Interviewer: The target is a DUF1653 domain-containing protein, with this sequence: MQPAAGIYRHYKGQRYRVLGTAHHSETMEPLVVYQALYGEHGLWVRPAAMFCETVELEGEPIPRFALEQADSDDTPDNPSTGTSS

The starting binder is a nanobody, numbered sequentially along the chain: QVQLQESGGGLVQAGGSLTLSCAVSGLTLSNYVMGWFRQAPGKEREFVAAINWRSGSTYYTDSVKGRFTISRDNAKNTVFLQMNSLKPEDTAVYYCAANLDGGFRGANRVTGYDYWGQGTQVTVSS

Structure prediction before any mutation:
Amino acid sequence: MQPAAGIYRHYKGQRYRVLGTAHHSETMEPLVVYQALYGEHGLWVRPAAMFCETVELEGEPIPRFALEQADSDDTPDNPSTGTSS
Amino acid sequence: QVQLQESGGGLVQAGGSLTLSCAVSGLTLSNYVMGWFRQAPGKEREFVAAINWRSGSTYYTDSVKGRFTISRDNAKNTVFLQMNSLKPEDTAVYYCAANLDGGFRGANRVTGYDYWGQGTQVTVSS
């Protein structure tokens, strides 16, 4: 369970950049590494399962963190084409 | 429907103790944070203590460290605040709240919490 790198929106509206998923060296637990895009831009980790959980808000399941924008640097080098998007 | 109901408030002399309870219904307490806040007359609601329901990890504001203890009883869906060595400045309405984020970042802010109780009055006389 490894969420894509990119910009995520927390269900309360704040944005974070997911940098990737690390593993705890002793337990092998996958930990999402992410950075706040507000305040002091601190680095945080939490278990990948918890990062990917839904929460029930007013009876509706919503993602705790929703992907808004995947990192764009994954696009293969294609400098000569004028293809759309 | 989610309900948070505080109880256990009252009048106590300085140096005394009280235990507050917060009964939770309509919410499955999993990776959520439960918190206690308080509001004295004419002041803003301020953070007191928080606990992550699953892990049992706790976080306290500095002014209550060593005097207050937050705890929970999973079987009863209840959060407690044991308040010892009470001072007149602890006089306030105490509120229980639930934060669905589950982490402690922002757990000291009112805006981090999704559900709130009605509050219980604690009065500490000199």
């Amino acid at each position: 369970m490894q969420p894509a790198a990119g910009i995520y929106r927390h269900y309360k509206g704040q944005r974070y950049r997911v940098l990737g998923t690390a593993h705890h060296s002793e337990t092998m637990e996958p930990l999402v590494v992410y950075q706040a895009l507000y305040g002091e831009h601190g680095l945080w980790v939490r278990p990948a399962a918890m990062f990917c959980e839904t929460v029930e808000l007013e009876g509706e399941p919503i993602p705790r963190f929703a992907l808004e924008q995947a990192d764009s640097d994954d696009t293969p080098d294609n400098p000569s084409t004028g293809t759309s998007s | 429907q989610v309900q948070l109901q505080e109880s256990g408030g009252g009048l106590v002399q300085a140096g005394g103790s009280l235990t507050l309870s917060c009964a939770v219904s309509g919410l499955t307490l999993s990776n959520y944070v439960m918190g206690w806040f308080r509001q004295a007359p004419g002041k803003e609601r301020e953070f007191v203590a928080a606990i992550n329901w699953r892990s049992g990890s706790t976080y306290y504001t500095d002014s209550v460290k060593g005097r207050f203890t937050i705890s929970r009883d999973n079987a009863k869906n209840t959060v407690f605040l044991q308040m010892n060595s009470l001072k007149p400045e602890d006089t306030a309405v105490y509120y229980c709240a639930a934060n669905l984020d589950g982490g402690f970042r922002g757990a000291n802010r009112v805006t981090g919490y999704d559900y709130w109780g009605q509050g219980t009055q604690v009065t500490v006389s000199s």

Designer: Every structure and outcome here is a computed prediction, untested by experiment.

Interviewer: What happens when the binder's Asp114, in CDR3, goes to Leu?

Designer: That is predicted to be damaging, so the starting design remains the parent. Asp114 forms a salt bridge with the target's Lys12, hydrogen bonds to Tyr11, and rests against Tyr11 and Leu57. With leucine there is no reliable placement of the binder. Leucine offers neither charge nor hydrogen bonding, which suggests that the polar contacts matter here.

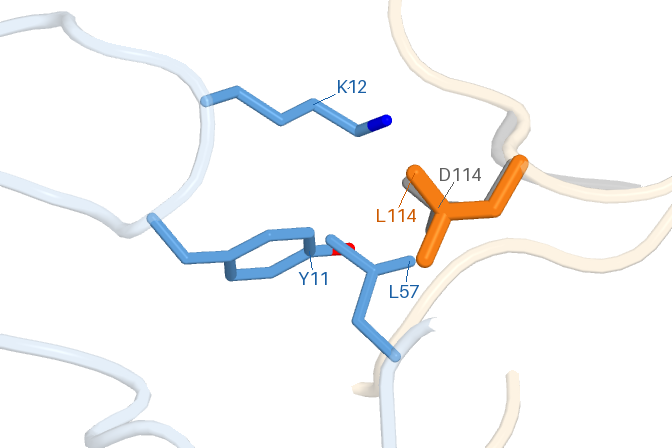
Asp114 to Leu, overlaid on the parent's pose near Tyr11, Lys12 and Leu57, with the old side chain gray, the new one orange and target residues blue. Throughout, dashed lines are the polar contacts of just the one model drawn; the description keeps to bonds found in a majority of the models.

Interviewer: And Arg105 to Gln, in the same loop?

Designer: The modelled interface improves greatly, and this becomes the parent. Arginine hydrogen bonds to the target's Tyr38 and lies against Trp44. Glutamine keeps the Trp44 contact but bonds to Tyr16, Tyr34 and Arg46 instead. A neutral amide can both donate and accept hydrogen bonds, and probably suits the neighborhood of Arg46 better than another positive charge. The binder's Asn31 and Asn99 also gain bonds to Glu53 and Lys12, respectively.

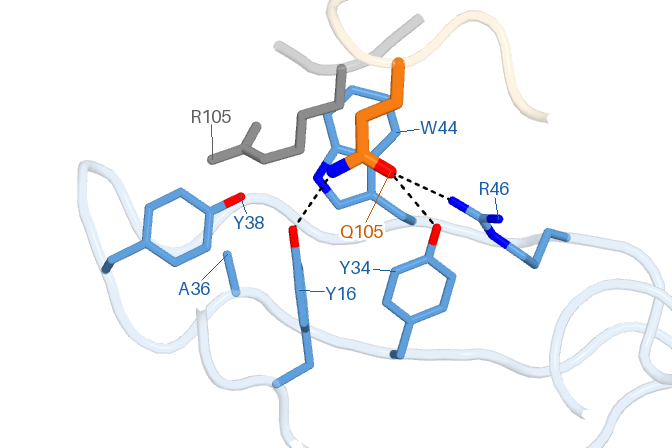
Arg105 to Gln, with the target's Tyr16, Tyr34, Tyr38, Trp44 and Arg46.

Interviewer: How does Leu100 to Pro fare, also in CDR3?

Designer: It is predicted to be severely damaging. Leu100 nestles against the target's Tyr11, Val55 and Leu57, while its backbone hydrogen bonds to Tyr11 and Arg64. The proline design has no dependable docked structure. Proline restricts the backbone, lacks an amide hydrogen and has less reach, any of which could upset this arrangement.

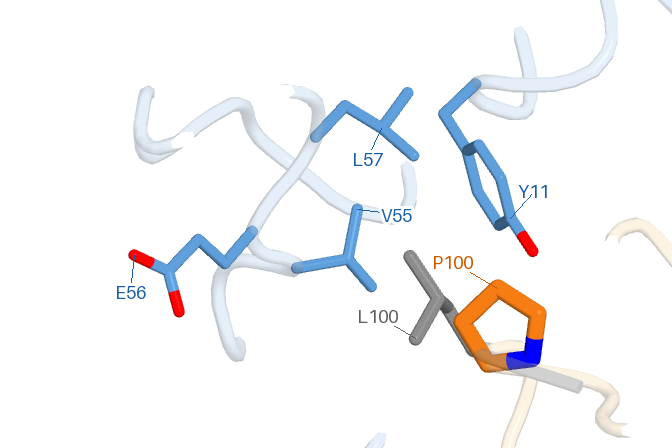
Leu100 to Pro, with the target's Tyr11, Val55 and Leu57.

Interviewer: What about its neighbor, Asp101 to Trp?

Designer: The modelled interface deteriorates sharply, leaving the binder's position uncertain. Asp101 touches and hydrogen bonds to the target's His10 and forms a salt bridge with Arg46, while its backbone bonds to Tyr11, Arg46 and Arg64. Tryptophan removes the charge and probably crowds this polar site.

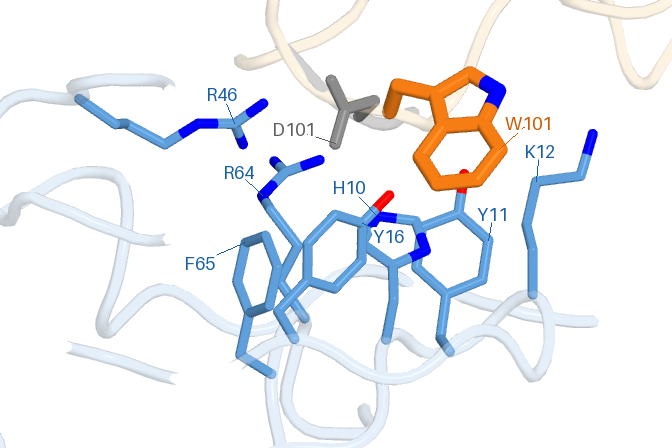
Asp101 to Trp, with the target's His10, Tyr11, Arg46 and Arg64.

Interviewer: One step along CDR3, what does Gly102 to Val do?

Designer: That swap is predicted to be very damaging. Glycine only grazes the target's Met50 and Arg64, yet valine leaves no credible complex. The contacts alone don't explain it; the loop may need glycine's small size or its unusual backbone angles.

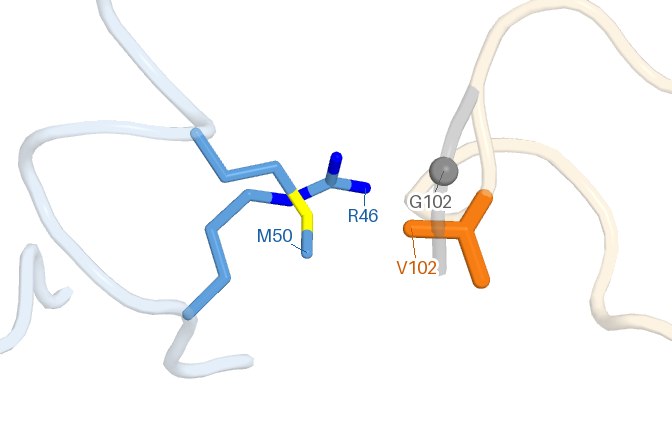
Gly102 to Val, overlaid on the parent's pose near the target's Arg46 and Met50.

Interviewer: Suppose Gln105 to His comes together with Gly106 to Phe?

Designer: The modelled interface deteriorates. Histidine keeps the bond to the target's Tyr16 and leans on Tyr16 and Trp44, but loses the bonds to Tyr34 and Arg46. Phenylalanine, replacing a glycine with no lasting contact, merely brushes His10, Tyr16 and Tyr38. The binder's bonds to Lys12 also rearrange. The thinner network at 105 is a plausible cause, but the two swaps can't be separated.

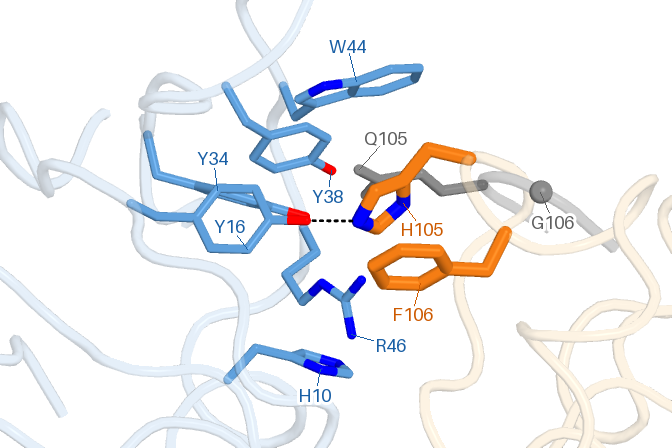
Gln105 to His and Gly106 to Phe, with the target's His10, Tyr16, Tyr34, Tyr38, Trp44 and Arg46.

Interviewer: What comes of Leu100 to Asn?

Designer: A large deterioration of the modelled interface. Asparagine retains the backbone bonds to the target's Tyr11 and Arg64 and adds a bond to the backbone of Glu56, but gives up leucine's packing against Tyr11, Val55 and Leu57. The binder's Asn31 also loses its bonds to Glu53 and Arg64. New contacts, including a salt bridge from the binder's Asp101 to Arg64, apparently cannot replace that hydrophobic fit.

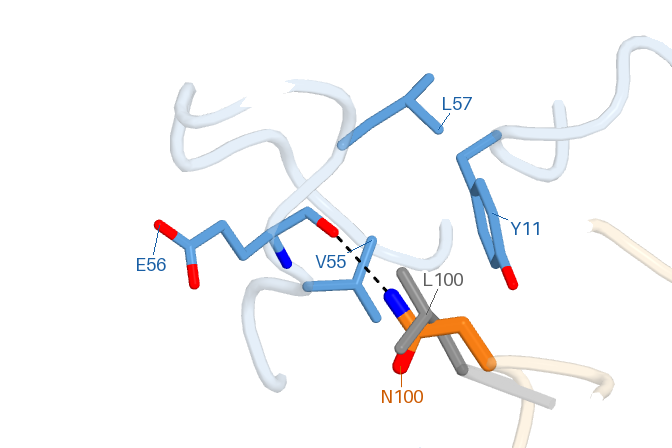
Leu100 to Asn, with the target's Tyr11, Val55, Glu56 and Leu57.

Interviewer: And Thr111 to Trp, further along CDR3?

Designer: It is predicted to be tolerated, with about the same result, so the parent stays. Threonine just skims the target's Lys12, whereas tryptophan lies against Gln14 and Tyr38. Elsewhere in the binder, Asp101 gains a salt bridge to Arg64, but Asn31 and Leu100 lose hydrogen bonds. There seems to be room for bulk here, with gains and losses roughly cancelling.

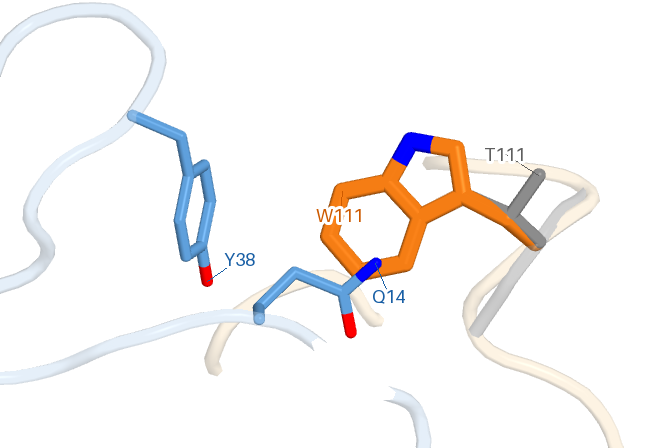
Thr111 to Trp, with the parent overlaid on the new pose near the target's Gln14 and Tyr38.

Interviewer: How about Asp101 to Thr?

Designer: The prediction is that it is highly damaging, and no well-defined complex emerges. Threonine is small and polar, but cannot reproduce aspartate's salt bridge with the target's Arg46. Since both it and tryptophan fare badly, bulk alone is unlikely to be the problem; the carboxylate itself probably matters.

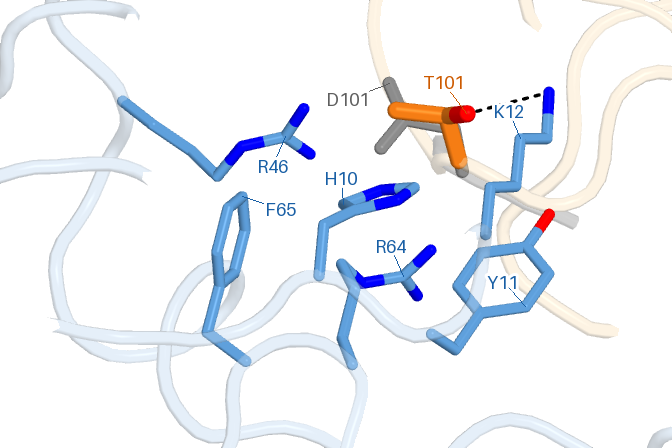
Asp101 to Thr, with the target's His10, Tyr11, Arg46 and Arg64.

Interviewer: What does Gln105 to Asp give?

Designer: It is predicted to be damaging. Aspartate forms a salt bridge with the target's Arg46 and keeps the Tyr34 bond and Trp44 contact, but loses the bond to Tyr16. The binder's Asn31 and Leu100 shed hydrogen bonds too, though Asp101 gains contacts. Glutamine's reach and its ability to bond with Tyr16, Tyr34 and Arg46 together seem to count for more than charge pairing.

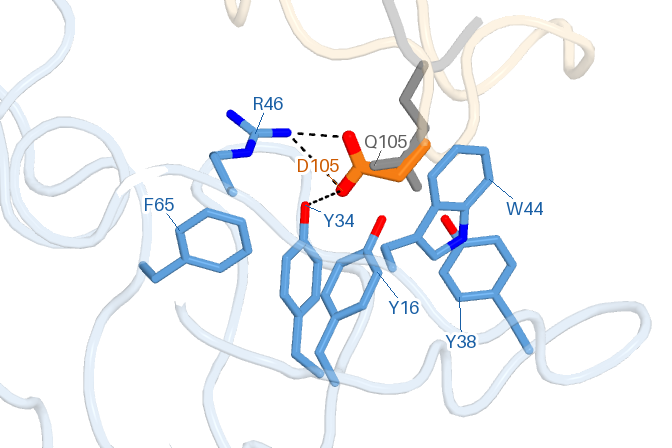
Gln105 to Asp, with the target's Tyr16, Tyr34, Trp44 and Arg46.

Interviewer: And Gly102 to Ser?

Designer: Here the modelled interface deteriorates badly. Glycine's light touch on the target's Met50 and Arg64 gives way to an unresolved binding mode. Serine is far smaller than valine, so this strengthens the inference that the position has little tolerance for any side chain.

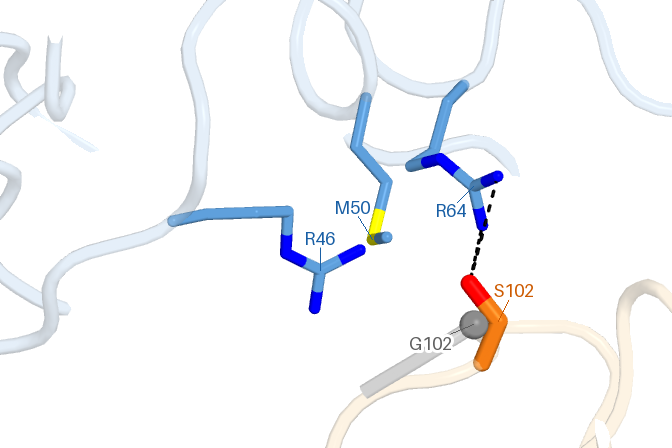
Gly102 to Ser, with the target's Arg46, Met50 and Arg64.

Interviewer: Where does Leu100 to Trp lead?

Designer: To a strongly damaging prediction, with no trustworthy docking. Tryptophan is hydrophobic, but its broad, rigid rings may not fit where leucine sits among the target's Tyr11, Val55 and Leu57. Taken with proline and asparagine, it suggests that both shape and hydrophobicity are needed.

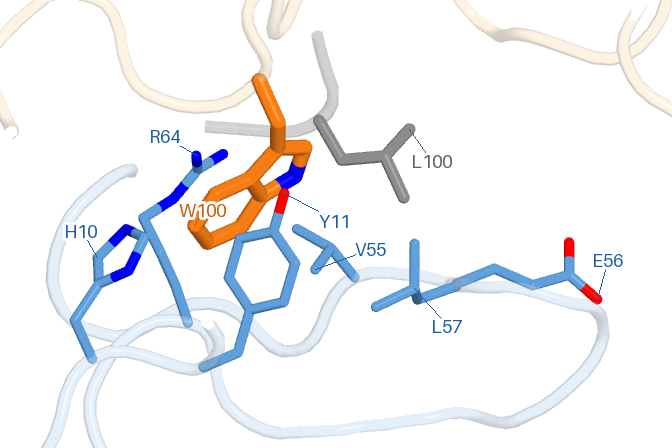
Leu100 to Trp, with the target's Tyr11, Val55, Leu57 and Arg64.

Interviewer: What about Asp101 to Tyr combined with Gly102 to Gln?

Designer: Together they are predicted to be severely damaging, and the binder finds no settled position. The design removes the carboxylate that engages the target's His10 and Arg46 and adds a side chain near Met50. Both positions are sensitive on their own, so either swap could be responsible.

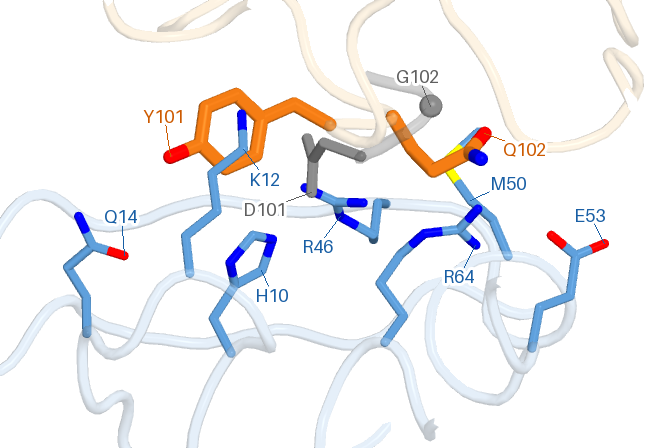
Asp101 to Tyr and Gly102 to Gln, overlaid on the parent's pose near the target's His10, Arg46, Met50 and Arg64.

Interviewer: Over in CDR1, how does Leu27 to Lys turn out?

Designer: The modelled interface deteriorates. Leucine hardly meets the target's Glu56, and lysine forms a salt bridge with it. However, the backbones of the binder's Asn31 and Leu100 both lose their bonds to Arg64. An exposed salt bridge is often worth little, and this one may come at the expense of more central contacts.

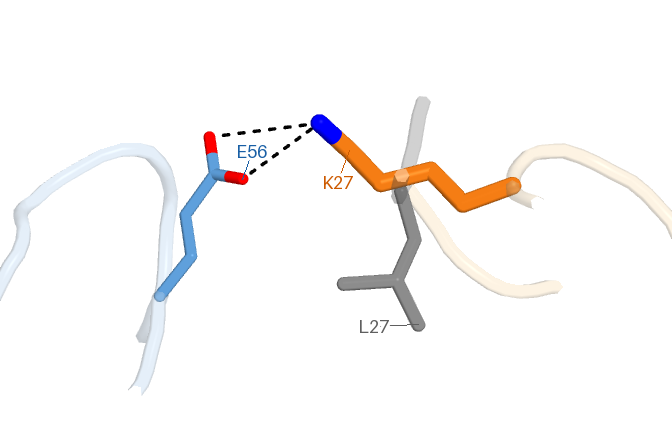
Leu27 to Lys, with the target's Glu56.

Interviewer: Back in CDR3, what of Gly103 to Ser with Gly112 to Ala?

Designer: The pair is predicted to be advantageous and gives the new parent, which also carries Gln105. Gly103 has only glancing contact with the target's Arg46 and Met50, while serine hydrogen bonds to Arg46. Ala112 loses glycine's backbone bond to Lys12, and the binder's Asn99 loses its bond there too, but the backbone of Thr111 gains one. The serine bond may help, as may a less flexible loop, though neither swap can be credited alone.

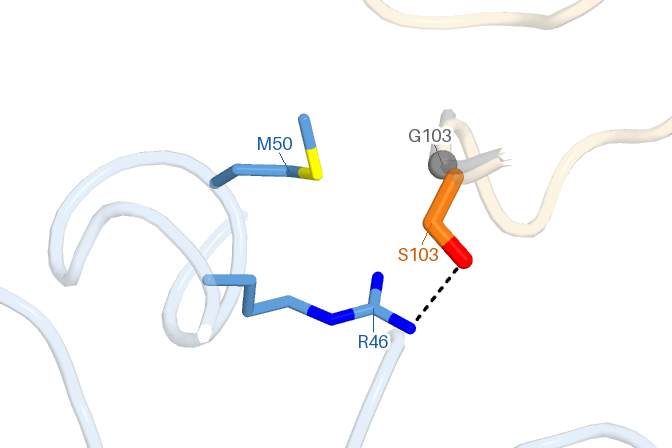
Gly103 to Ser, with the target's Arg46 and Met50.

Interviewer: And Asn31 to Tyr, in CDR1, alongside Asp101 to Glu?

Designer: The modelled interface deteriorates drastically, with no convincing bound arrangement. Asn31 normally rests on the target's Met50 and bonds to Glu53 and, through its backbone, Arg64. Tyrosine may be too large there. Glutamate keeps the charge at 101, but its extra length may misalign it with His10 and Arg46. The pair doesn't reveal which matters.

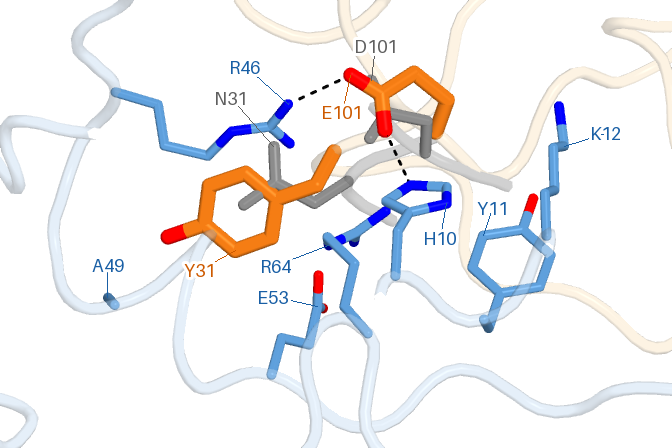
Asn31 to Tyr and Asp101 to Glu, with the target's His10, Arg46, Glu53 and Arg64.

Interviewer: In CDR2, what follows from Asn52 to Gln?

Designer: The modelled interface improves, and this design takes over as parent. Both amides only brush the target's Met50, and the binder's Asn31 actually loses its backbone bond to Arg64. The contacts don't explain the gain.

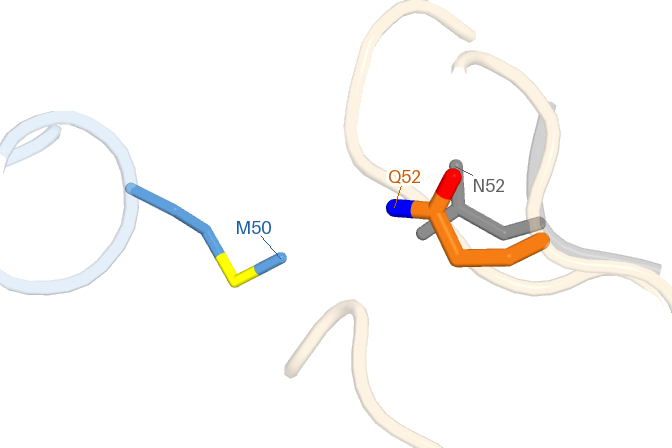
Asn52 to Gln, with the target's Met50.

Interviewer: How do Asn99 to Asp and Arg109 to Glu do together in CDR3?

Designer: They are predicted to be damaging. Asn99 just grazes the target's Tyr11, whereas aspartate forms a salt bridge with Lys12. Neither residue at 109 holds a lasting target contact. The binder's Tyr32 loses its packing against Val55, Asn31 regains its Arg64 bond, and the backbone bond to Lys12 moves from Thr111 to Ala112. The added negative charge might disturb the loop, but the cause can't be assigned to one swap.

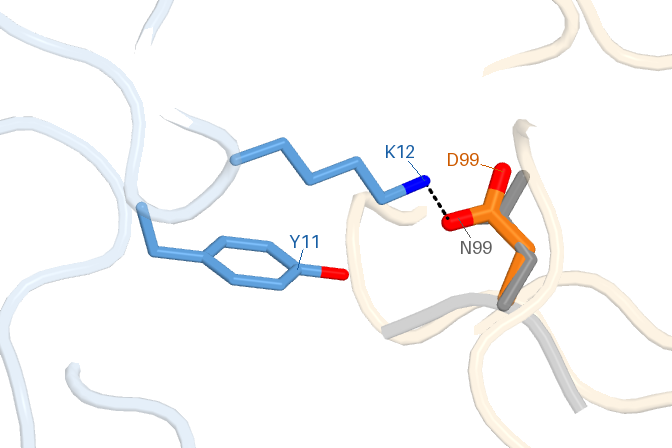
Asn99 to Asp, with the target's Tyr11 and Lys12.

Interviewer: And Leu100 to Tyr with Gly102 to Asp?

Designer: That combination is predicted to be very damaging, and its placement on the target is unreliable. An aromatic ring replaces the leucine that fits against the target's Tyr11, Val55 and Leu57, and a charged side chain replaces the glycine beside Met50. Either could be enough, given the single swaps at these positions.

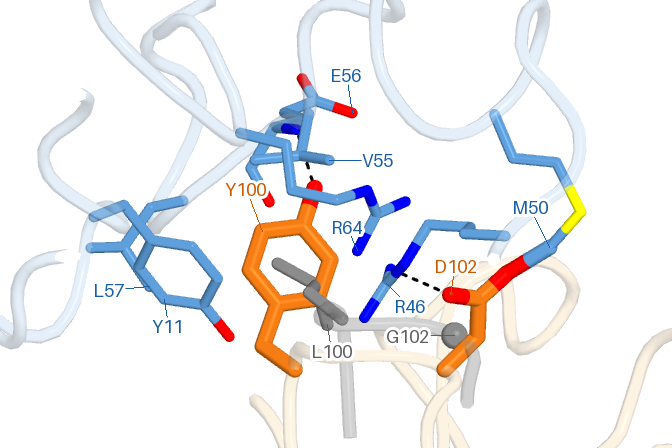
Leu100 to Tyr and Gly102 to Asp, with the target's Tyr11, Met50, Val55 and Leu57.

Interviewer: Which design comes out best overall?

Designer: The one carrying Arg105 to Gln, Gly103 to Ser, Gly112 to Ala and Asn52 to Gln. Its modelled interface is greatly improved over the start and is predicted with confidence. Its sequence is: QVQLQESGGGLVQAGGSLTLSCAVSGLTLSNYVMGWFRQAPGKEREFVAAIQWRSGSTYYTDSVKGRFTISRDNAKNTVFLQMNSLKPEDTAVYYCAANLDGSFQGANRVTAYDYWGQGTQVTVSS

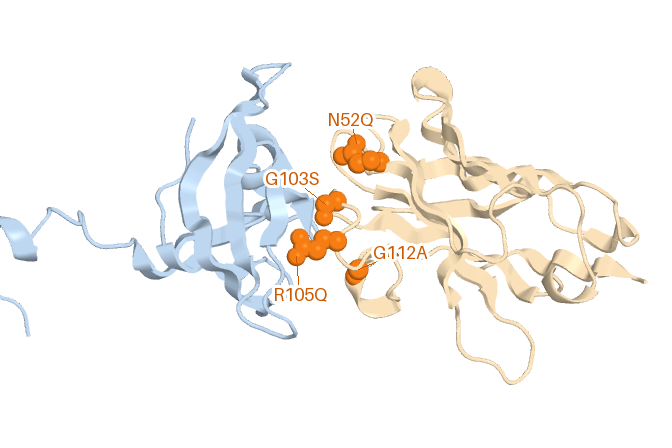
The whole final complex, with the target pale blue, the binder pale orange and side chains that differ from the start as orange spheres.

Interviewer: So what does this target want from a binder?

Designer: The predictions favor an interface carried by CDR3. The binder needs leucine's hydrophobic shape at 100, against the target's Tyr11, Val55 and Leu57; aspartate at 101, facing His10 and Arg46; and glycine at 102. At 105 they favor glutamine, bonding to Tyr16, Tyr34 and Arg46 beside Trp44, and at 114 an aspartate that engages Lys12 and Tyr11. Ser103 and Ala112 are favored as a pair, and Gln52 for reasons that remain unclear. In CDR1, Asn31 and Tyr32 add support at the target's Met50, Glu53 and Val55.

They argue against aromatic, polar or proline replacements at 100, any side chain at 102, and removing the acid at 101 or 114. Bulk at 111 is tolerated without benefit. An extra salt bridge is no guarantee either: the designs that introduce one at 27, 99 or 105 all lose other contacts and are predicted to fare worse.